Q: The target is a bacterial carboxymuconolactone decarboxylase, with this sequence: MDNERFERGCKKLSEVDGQVGEEVVAPLGDLGKYIVEFAFGDIYSREGLSLREREIATIAMLASRSGVEPQLRVHIKAGFNVGLSKEEIEEIIIQTVPYSGFPTAINALNVLKEF

The binder is a nanobody, which starts as: EVQLVESGGGLVQPGGSLRLSCAASGFTFSLFDFIHWVRRAPGKGEELVARINPLYDVTYYADSVKGRFTISADISKNTAYLQMNSLRVEDTAVYYCARLRLIGASGYDLSGLEHWGQGTLVTVSS

A model of the two together, with the target as the first chain:
């Protein structure tokens, strides 16, 4: 039985945004456990990038996709929690335009305006 | 007010079984909650027996109780349990439940445990 990934994931998720853990991840059953172990225990726990840098990358990826506005909202909040400013998040969204185009960036900007 | 209340202790012969309950109030089990059973034998310090994350059924057991004790939880009743089988005289102790929120730099040790109950006595003797 390997509890290390789960416990490491809990600690990392709390550093990113503990309220997200309680409100969003916990109700997801087995999918939530996989998020804790894999996304946070394995991926977010890797050395090489800070949590701030990982949220920059995550926001950019979500801003570049349609249909994931709830997850983008979650990670904008997490971005503030790890030290990103609203102005920096707008720059992240702008950075996606050369590669993902205006429609998704406009949608992402509208999500950011809710904050 | 967060409270944990233990029950189910008693006198039992070696080889017997008991089931302890830890009823929680003032909070619901969250992703970060681990409920611990800790025991204090006469003249000895505190020993971690078992712990559980009730939401995901992630468990840990001390070597001294593996294979004999089973920790579980019923989220709908906001209660954790310790099923103790094949009891030995050395299992005689006051059993406490306590809460750990596993956040930040928290670890396995007993220093982070909060909201200890009043304890329930388990006596194993002939």
């Amino acid at each position: 039985m390997d509890n290390e990934r789960f416990e490491r994931g809990c600690k990392k998720l709390s550093e990113v945004d503990g309220q997200v853990g309680e409100e969003v991840v916990a109700p997801l059953g087995d999918l939530g456990k996989y998020i804790v172990e894999f996304a946070f225990g394995d991926i977010y726990s890797r050395e090489g990038l800070s949590l701030r840098e990982r949220e920059i990358a995550t926001i950019a990826m979500l801003a570049s996709r349609s249909g994931v506005e709830p997850q983008l909202r979650v990670h904008i909040k997490a971005g503030f929690n790890v030290g990103l400013s609203k102005e920096e998040i707008e720059e992240i969204i702008i950075q996606t335009v050369p590669y993902s185009g205006f429609p998704t960036a406009i949608n992402a900007l509208n999500v950011l305006k809710e904050f | 007010e967060v409270q944990l209340v233990e029950s189910g202790g008693g006198l039992v012969q070696p080889g017997g079984s008991l089931r302890l309950s830890c009823a929680a109030s003032g909070f619901t089990f969250s992703l970060f909650d681990f409920i611990h059973w800790v025991r204090r034998a006469p003249g000895k310090g505190e020993e971690l027996v078992a712990r559980i994350n009730p939401l995901y059924d992630v468990t840990y057991y001390a070597d001294s109780v593996k294979g004999r004790f089973t920790i579980s939880a019923d989220i709908s009743k906001n209660t954790a349990y310790l099923q103790m089988n094949s009891l030995r005289v050395e299992d005689t102790a006051v059993y406490y439940c306590a809460r750990l929120r596993l956040i930040g730099a928290s670890g396995y040790d007993l220093s982070g445990l909060e909201h200890w109950g009043q304890g329930t006595l388990v006596t194993v003797s002939s």

Where do the two meet?

A: On a mostly helical patch near the target's N-terminus. With residues numbered sequentially along each chain, it includes nonpolar Phe6, Cys10, Leu13 and Val36, alongside charged Glu7, Lys11, Glu22 and Lys33. All three of the nanobody's CDR loops reach it. Every structure and binding effect here is a computed estimate, untested by experiment.

Q: Each variant is compared with its parent, the best design so far. What does F32P do?

A: It underperforms in silico. Binder Phe32, in CDR1, lies against target Cys10, Leu13, Ser14, Gly18, Gly21 and Glu22. With proline, the nanobody has no reliable placement. Proline probably covers too little of that surface, and it also restricts the loop's backbone. The starting design remains the parent.

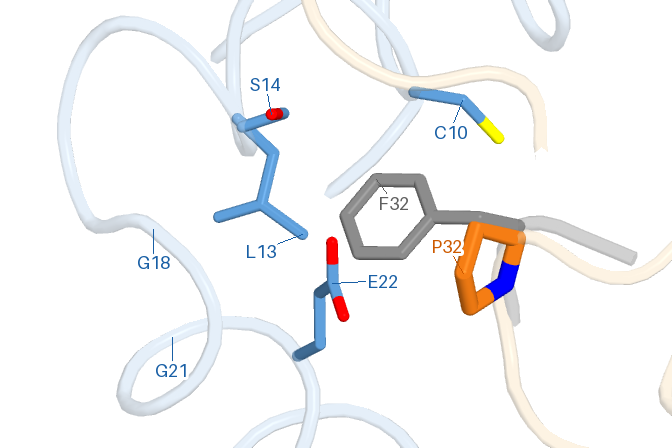
F32P near target Cys10, Leu13, Ser14 and Glu22, with the old side chain gray, the new one orange and target residues blue. Only one of the repeated predictions is pictured each time, with dashes for its possible hydrogen bonds; only those that persist from model to model count as bonds in the text.

Q: How about Y56I+T59V, in CDR2?

A: The pair ranks worse. Binder Tyr56 rests against target Phe6, Gly29, Gly32 and Lys33, while binder Thr59 has a backbone hydrogen bond with target Asn3. The variant's position is uncertain. Losing the flat aromatic ring may matter, but the two swaps cannot be separated.

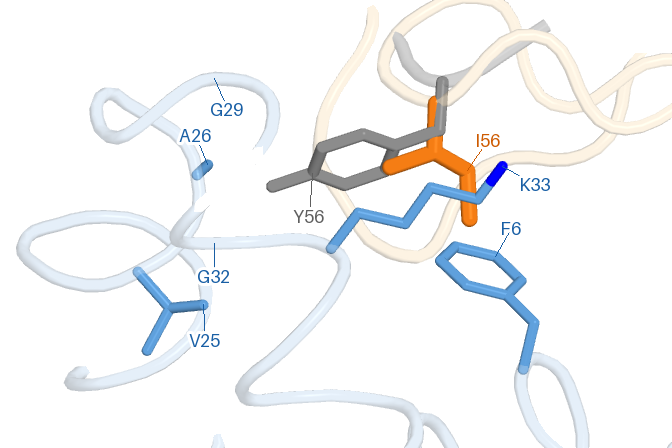
Y56I, overlaid on the parent's pose, near target Phe6, Gly29, Gly32 and Lys33.

Q: What happens with S30G?

A: It is expected to help, and becomes the parent. Binder Ser30, in CDR1, hydrogen-bonds to target Glu22, whereas glycine makes no lasting contact. Elsewhere, binder Phe34 gains contact with target Cys10. Glycine's flexible backbone may let the loop settle in a way that outweighs the lost bond.

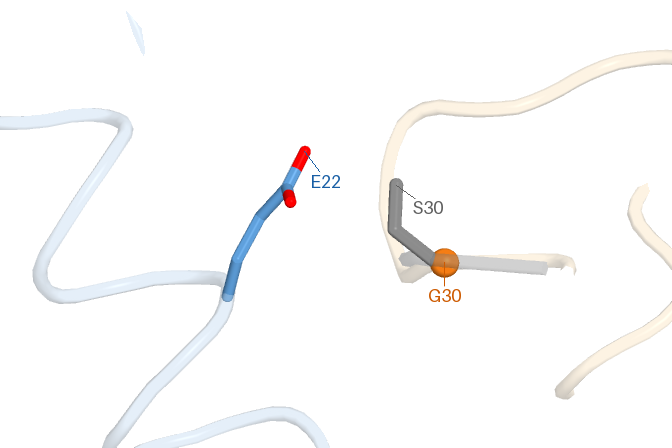
S30G beside target Glu22.

Q: With that swap carried forward, how does F32K+L102H fare?

A: It ranks far worse, and no dependable complex emerges. In the parent, binder Phe32 covers the patch around target Cys10 and Leu13, and Leu102 in CDR3 touches target Glu7 and Lys11. Both swaps make nonpolar contact residues polar. Burying lysine's charge could be costly, though histidine may contribute too.

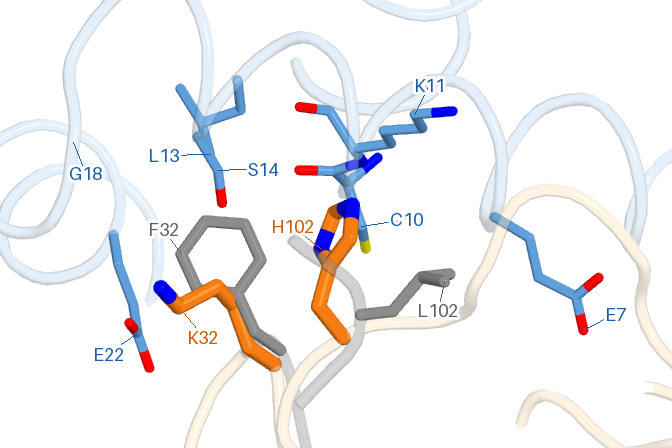
F32K+L102H among target Glu7, Cys10, Lys11 and Leu13.

Q: And N53F?

A: This swap is predicted to be very harmful. Binder Asn53, in CDR2, sits against target Phe6. Two aromatic rings can pair well, yet this variant cannot be placed with confidence. A likely reason is that a space suited to asparagine has no room for phenylalanine.

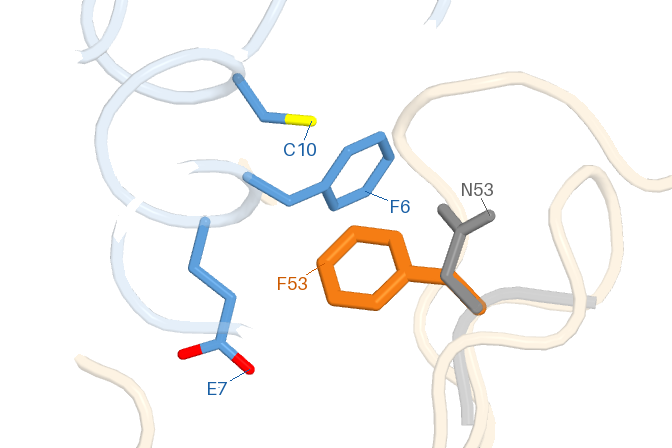
N53F near target Phe6, Glu7 and Cys10.

Q: What comes of V58N+L102E?

A: It underperforms badly in silico. Binder Val58 touches target Asn3 and Phe6, and binder Leu102 touches target Glu7 and Lys11; the replacements' contacts are unresolved. Asparagine offers the target's ring less nonpolar surface, and glutamate could be repelled by target Glu7 despite the neighboring lysine. Either might explain the loss.

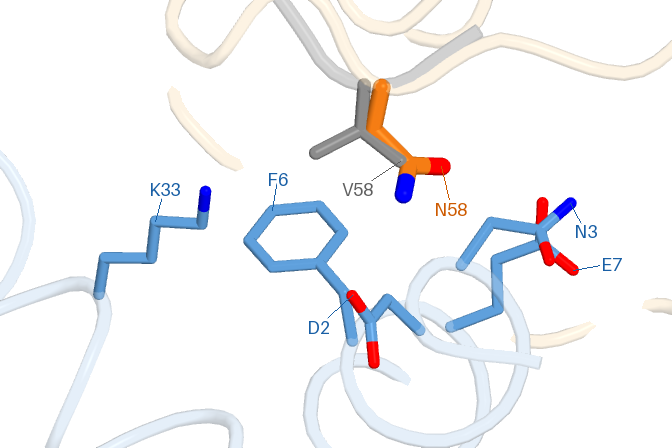
V58N near target Asn3, Phe6 and Lys33.

Q: What about L102V+Y108L, both in CDR3?

A: This variant outperforms the parent in silico and replaces it. Binder Val102 keeps the contact with target Lys11 but lets go of Glu7. Binder Leu108 still leans on target Glu7, without tyrosine's hydrogen bond. Farther away, binder Leu31 trades target Ala26 for Phe6, and binder Tyr56 gains contact with target Gly29, including a hydrogen bond to its backbone. The smaller side chains may let the whole nanobody seat better, though neither swap can take sole credit.

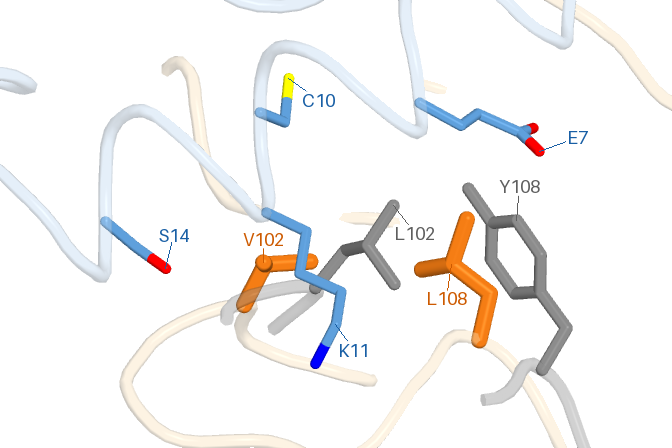
L102V+Y108L beside target Glu7, Cys10, Lys11 and Ser14.

Q: From that parent, what does V58E+V102L do?

A: It is expected to hurt considerably. Binder Glu58 keeps valine's contact with target Phe6, loses Asn3 and forms a salt bridge with target Lys33, but also comes close to the negative target Glu37. Binder Leu102 regains target Glu7. Meanwhile, binder Leu31 loses target Phe6 and Val36, and binder Tyr56 loses its hydrogen bond. Repulsion and poorer packing plausibly outweigh the salt bridge, so a new charge needs judging against all its neighbors.

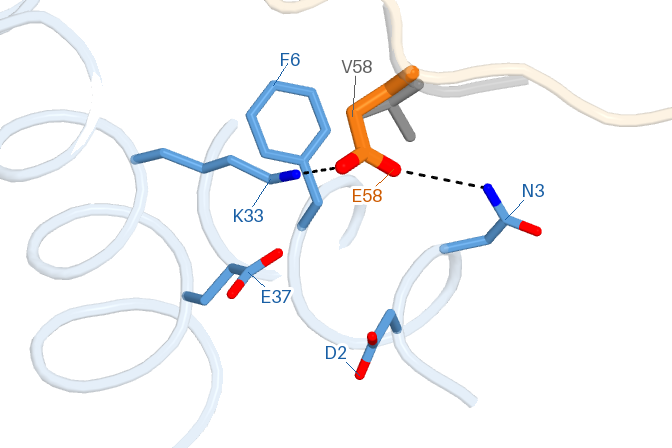
V58E near target Asn3, Phe6, Lys33 and Glu37.

Q: How does L55D+R101T compare?

A: It ranks far below the parent, with no trustworthy binding geometry. Binder Leu55 touches target Ala26, and binder Arg101 forms a salt bridge with target Glu22. The swaps put a charge at a nonpolar contact and remove a complementary charge, and both could be costly.

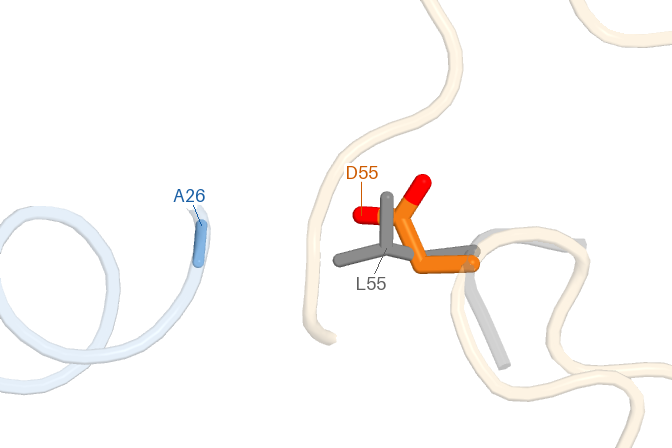
L55D, overlaid on the parent's pose, beside target Ala26.

Q: What is the prediction for F34V?

A: It is expected to hurt a great deal. Binder Phe34, in CDR1, spans target Phe6, Glu7 and Cys10, while valine holds no consistent contact. CDR2 contacts change too: binder Thr59 gains a backbone hydrogen bond with target Asn3, but binder Tyr60 loses that residue and binder Tyr56 stops nestling against target Gly29. Valine is nonpolar but apparently too short.

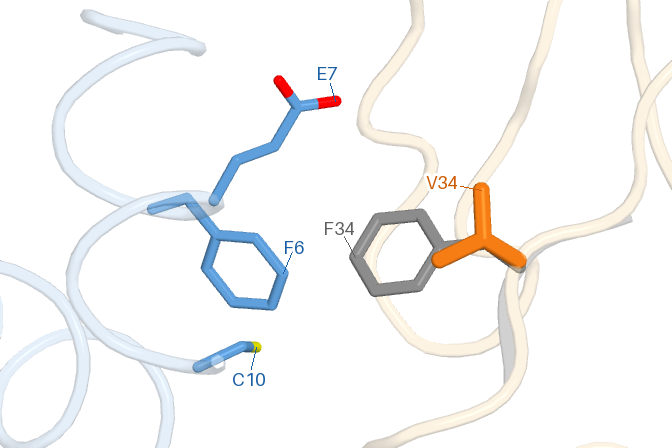
F34V beside target Phe6, Glu7 and Cys10.

Q: And V102A+A105P?

A: That variant ranks much worse. Binder Val102 rests on target Lys11, whereas alanine only grazes Cys10, Lys11 and Ser14. Binder Ala105 has a backbone hydrogen bond with target Lys11, but proline, which lacks an amide hydrogen, makes no stable contact. Binder Leu31 also loses target Phe6, and binder Tyr56 exchanges target Gly29 for Gly32. A looser hold by CDR3 may unsettle the other loops.

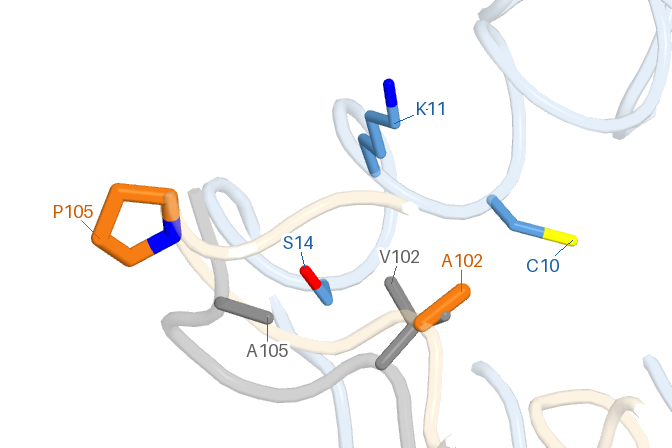
V102A+A105P near target Cys10, Lys11 and Ser14.

Q: Where does Y56L+L108P land?

A: It underperforms by a wide margin in silico. Binder Tyr56 meets target Phe6, Gly29 and Lys33, and binder Leu108 meets target Glu7. How the variant would dock is unclear. Leucine may be a poor substitute for a flat ring, and proline may distort CDR3.

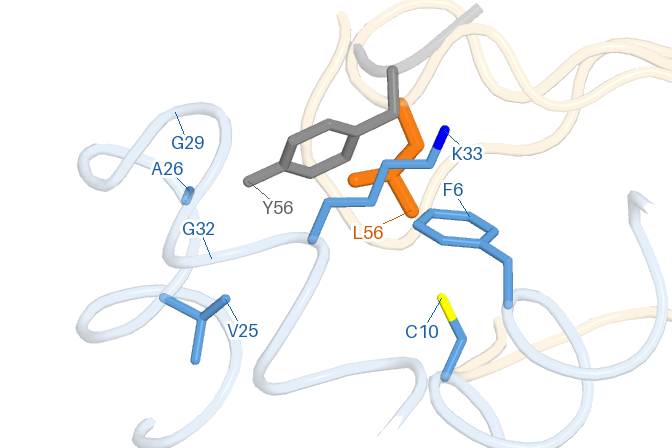
Y56L, overlaid on the parent's pose, near target Phe6, Gly29 and Lys33.

Q: What does L31N+S106Q change?

A: The pair is predicted to be very harmful. Binder Leu31 contacts target Phe6, Glu22, Val25 and Val36, while binder Ser106 only brushes target Lys11. Neither replacement stays in touch with the target. Binder Phe32 trades target Ser14 for Val36, and the hydrogen bond from binder Tyr56 moves from target Gly29 to Val25. The lost leucine is the likelier cause, since it has more contact to lose, but it is not isolated here.

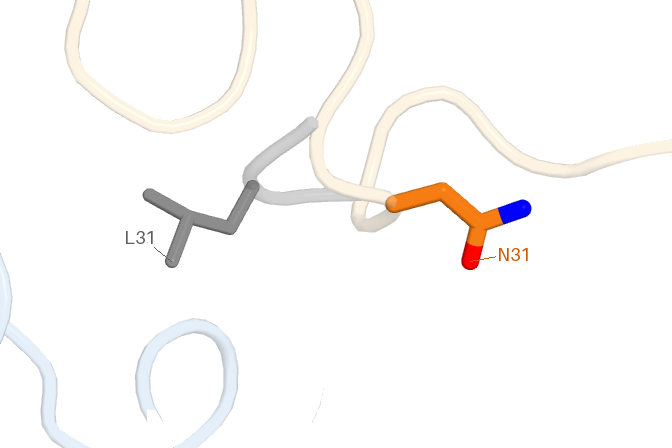
L31N, with the parent binder overlaid on the new pose and no target residue near enough to draw.

Q: How about L31D+V58S?

A: It ranks far worse and finds no convincing position on the target. Binder Leu31 and Val58 both border target Phe6, with the leucine also reaching Val25 and Val36. Aspartate and serine favor water, so they probably suit this oily surface poorly.

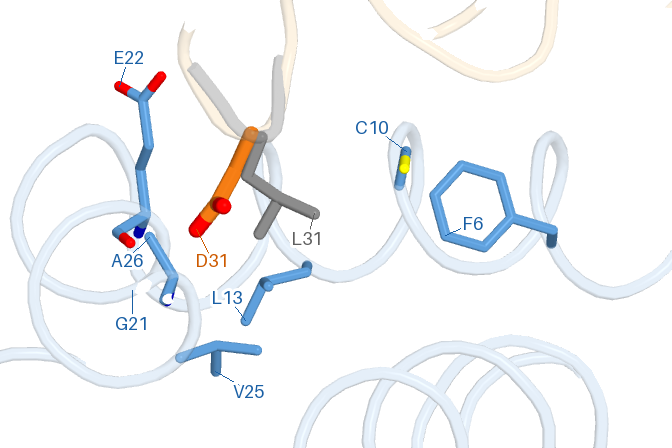
L31D, overlaid on the parent's pose, near target Phe6, Glu22 and Val25.

Q: And L31Y alone?

A: It is expected to hurt severely. Binder Leu31 fits among target Phe6, Glu22, Val25 and Val36, but tyrosine leaves the complex poorly defined. Its ring may be too bulky or its hydroxyl hard to bury. Together, the variants at this position suggest a preference for a medium-sized nonpolar side chain.

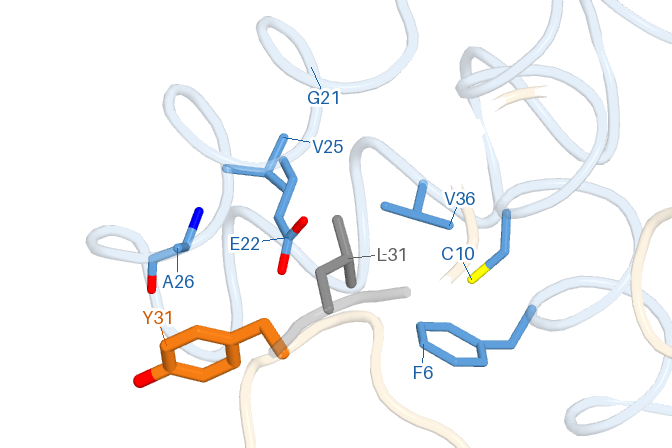
L31Y among target Phe6, Glu22, Val25 and Val36.

Q: What happens with Y56F+I103R?

A: It is predicted to be helpful, and becomes the parent. Binder Phe56 gives up the hydrogen bond to target Gly29, but its ring keeps Phe6, Gly29 and Lys33 and adds Gly32. Binder Ile103 touches target Gly18 and Gln19, whereas arginine only skims Ser14, and binder Ala105 loses its backbone bond with target Lys11. The tyrosine hydroxyl appears dispensable, but these contacts do not clearly explain the gain or show which swap supplies it.

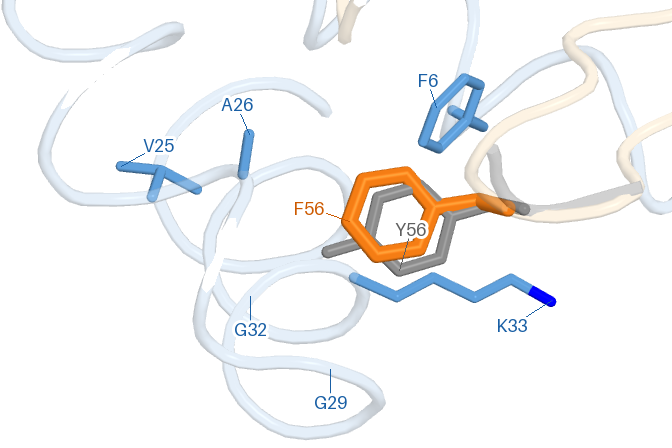
Y56F near target Phe6, Gly29, Gly32 and Lys33.

Q: Building on that, how does F32L+L108R do?

A: It strongly underperforms in silico. Binder Leu32 retains target Cys10 and Glu22 but loses the ring's contacts with Leu13, Ser14, Gly18 and Gly21. Binder Arg108 gives up leucine's contact with target Glu7, forms no salt bridge and scarcely reaches Lys11. Binder Thr59 gains a backbone bond with target Asn3, while binder Leu31 loses target Phe6. Reduced packing at both swapped positions is a reasonable explanation.

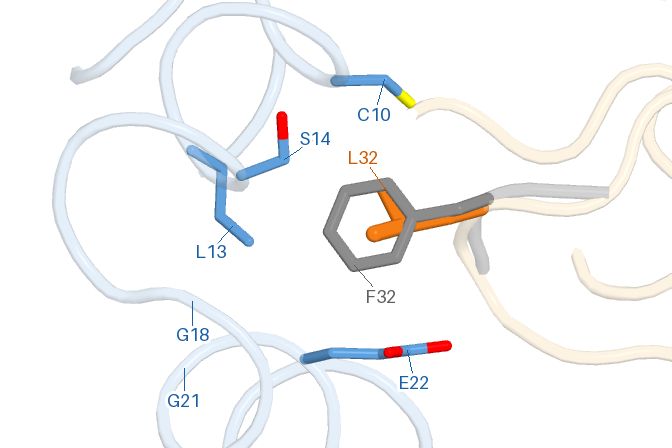
F32L near target Cys10, Leu13, Ser14 and Glu22.

Q: Which design is best overall?

A: The one carrying S30G+Y56F+L102V+I103R+Y108L. It ranks far better than the start, and its interface is predicted with confidence. Its sequence is: EVQLVESGGGLVQPGGSLRLSCAASGFTFGLFDFIHWVRRAPGKGEELVARINPLFDVTYYADSVKGRFTISADISKNTAYLQMNSLRVEDTAVYYCARLRVRGASGLDLSGLEHWGQGTLVTVSS

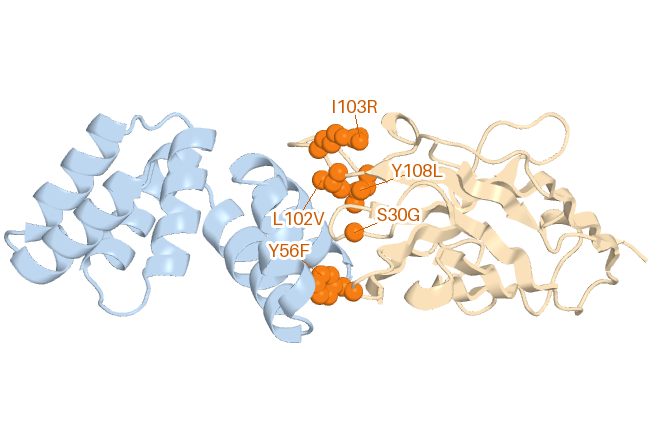
The whole final complex, with the target pale blue, the binder pale orange and side chains that differ from the start as orange spheres.

Q: So what does this target want from a binder?

A: The predictions favor a closely fitted nonpolar core. Binder Phe32 covers the target surface from Cys10 to Glu22, while binder Leu31, Phe34, Val58 and an aromatic ring at position 56 surround target Phe6, with a compact Asn53 alongside. Binder Leu55 adds a nonpolar contact with target Ala26.

Around that core, binder Arg51 and Arg101 pair with target Glu7 and Glu22, respectively, and binder Gly104 makes a backbone hydrogen bond with target Ser14, though no variant isolates these contributions. The predictions also favor glycine at binder position 30, and Val102 together with Leu108 against target Lys11 and Glu7. The side-chain hydrogen bonds from binder positions 30, 56 and 108 appear expendable.

They argue against shrinking the binder's core rings, enlarging its positions 31 or 53, or putting polar or charged groups in the core. Every variant that adds a loop proline also ranks worse. Since many swaps come in pairs, the clearest predicted preferences are the binder's Gly30, Leu31, Phe32, Phe34 and Asn53.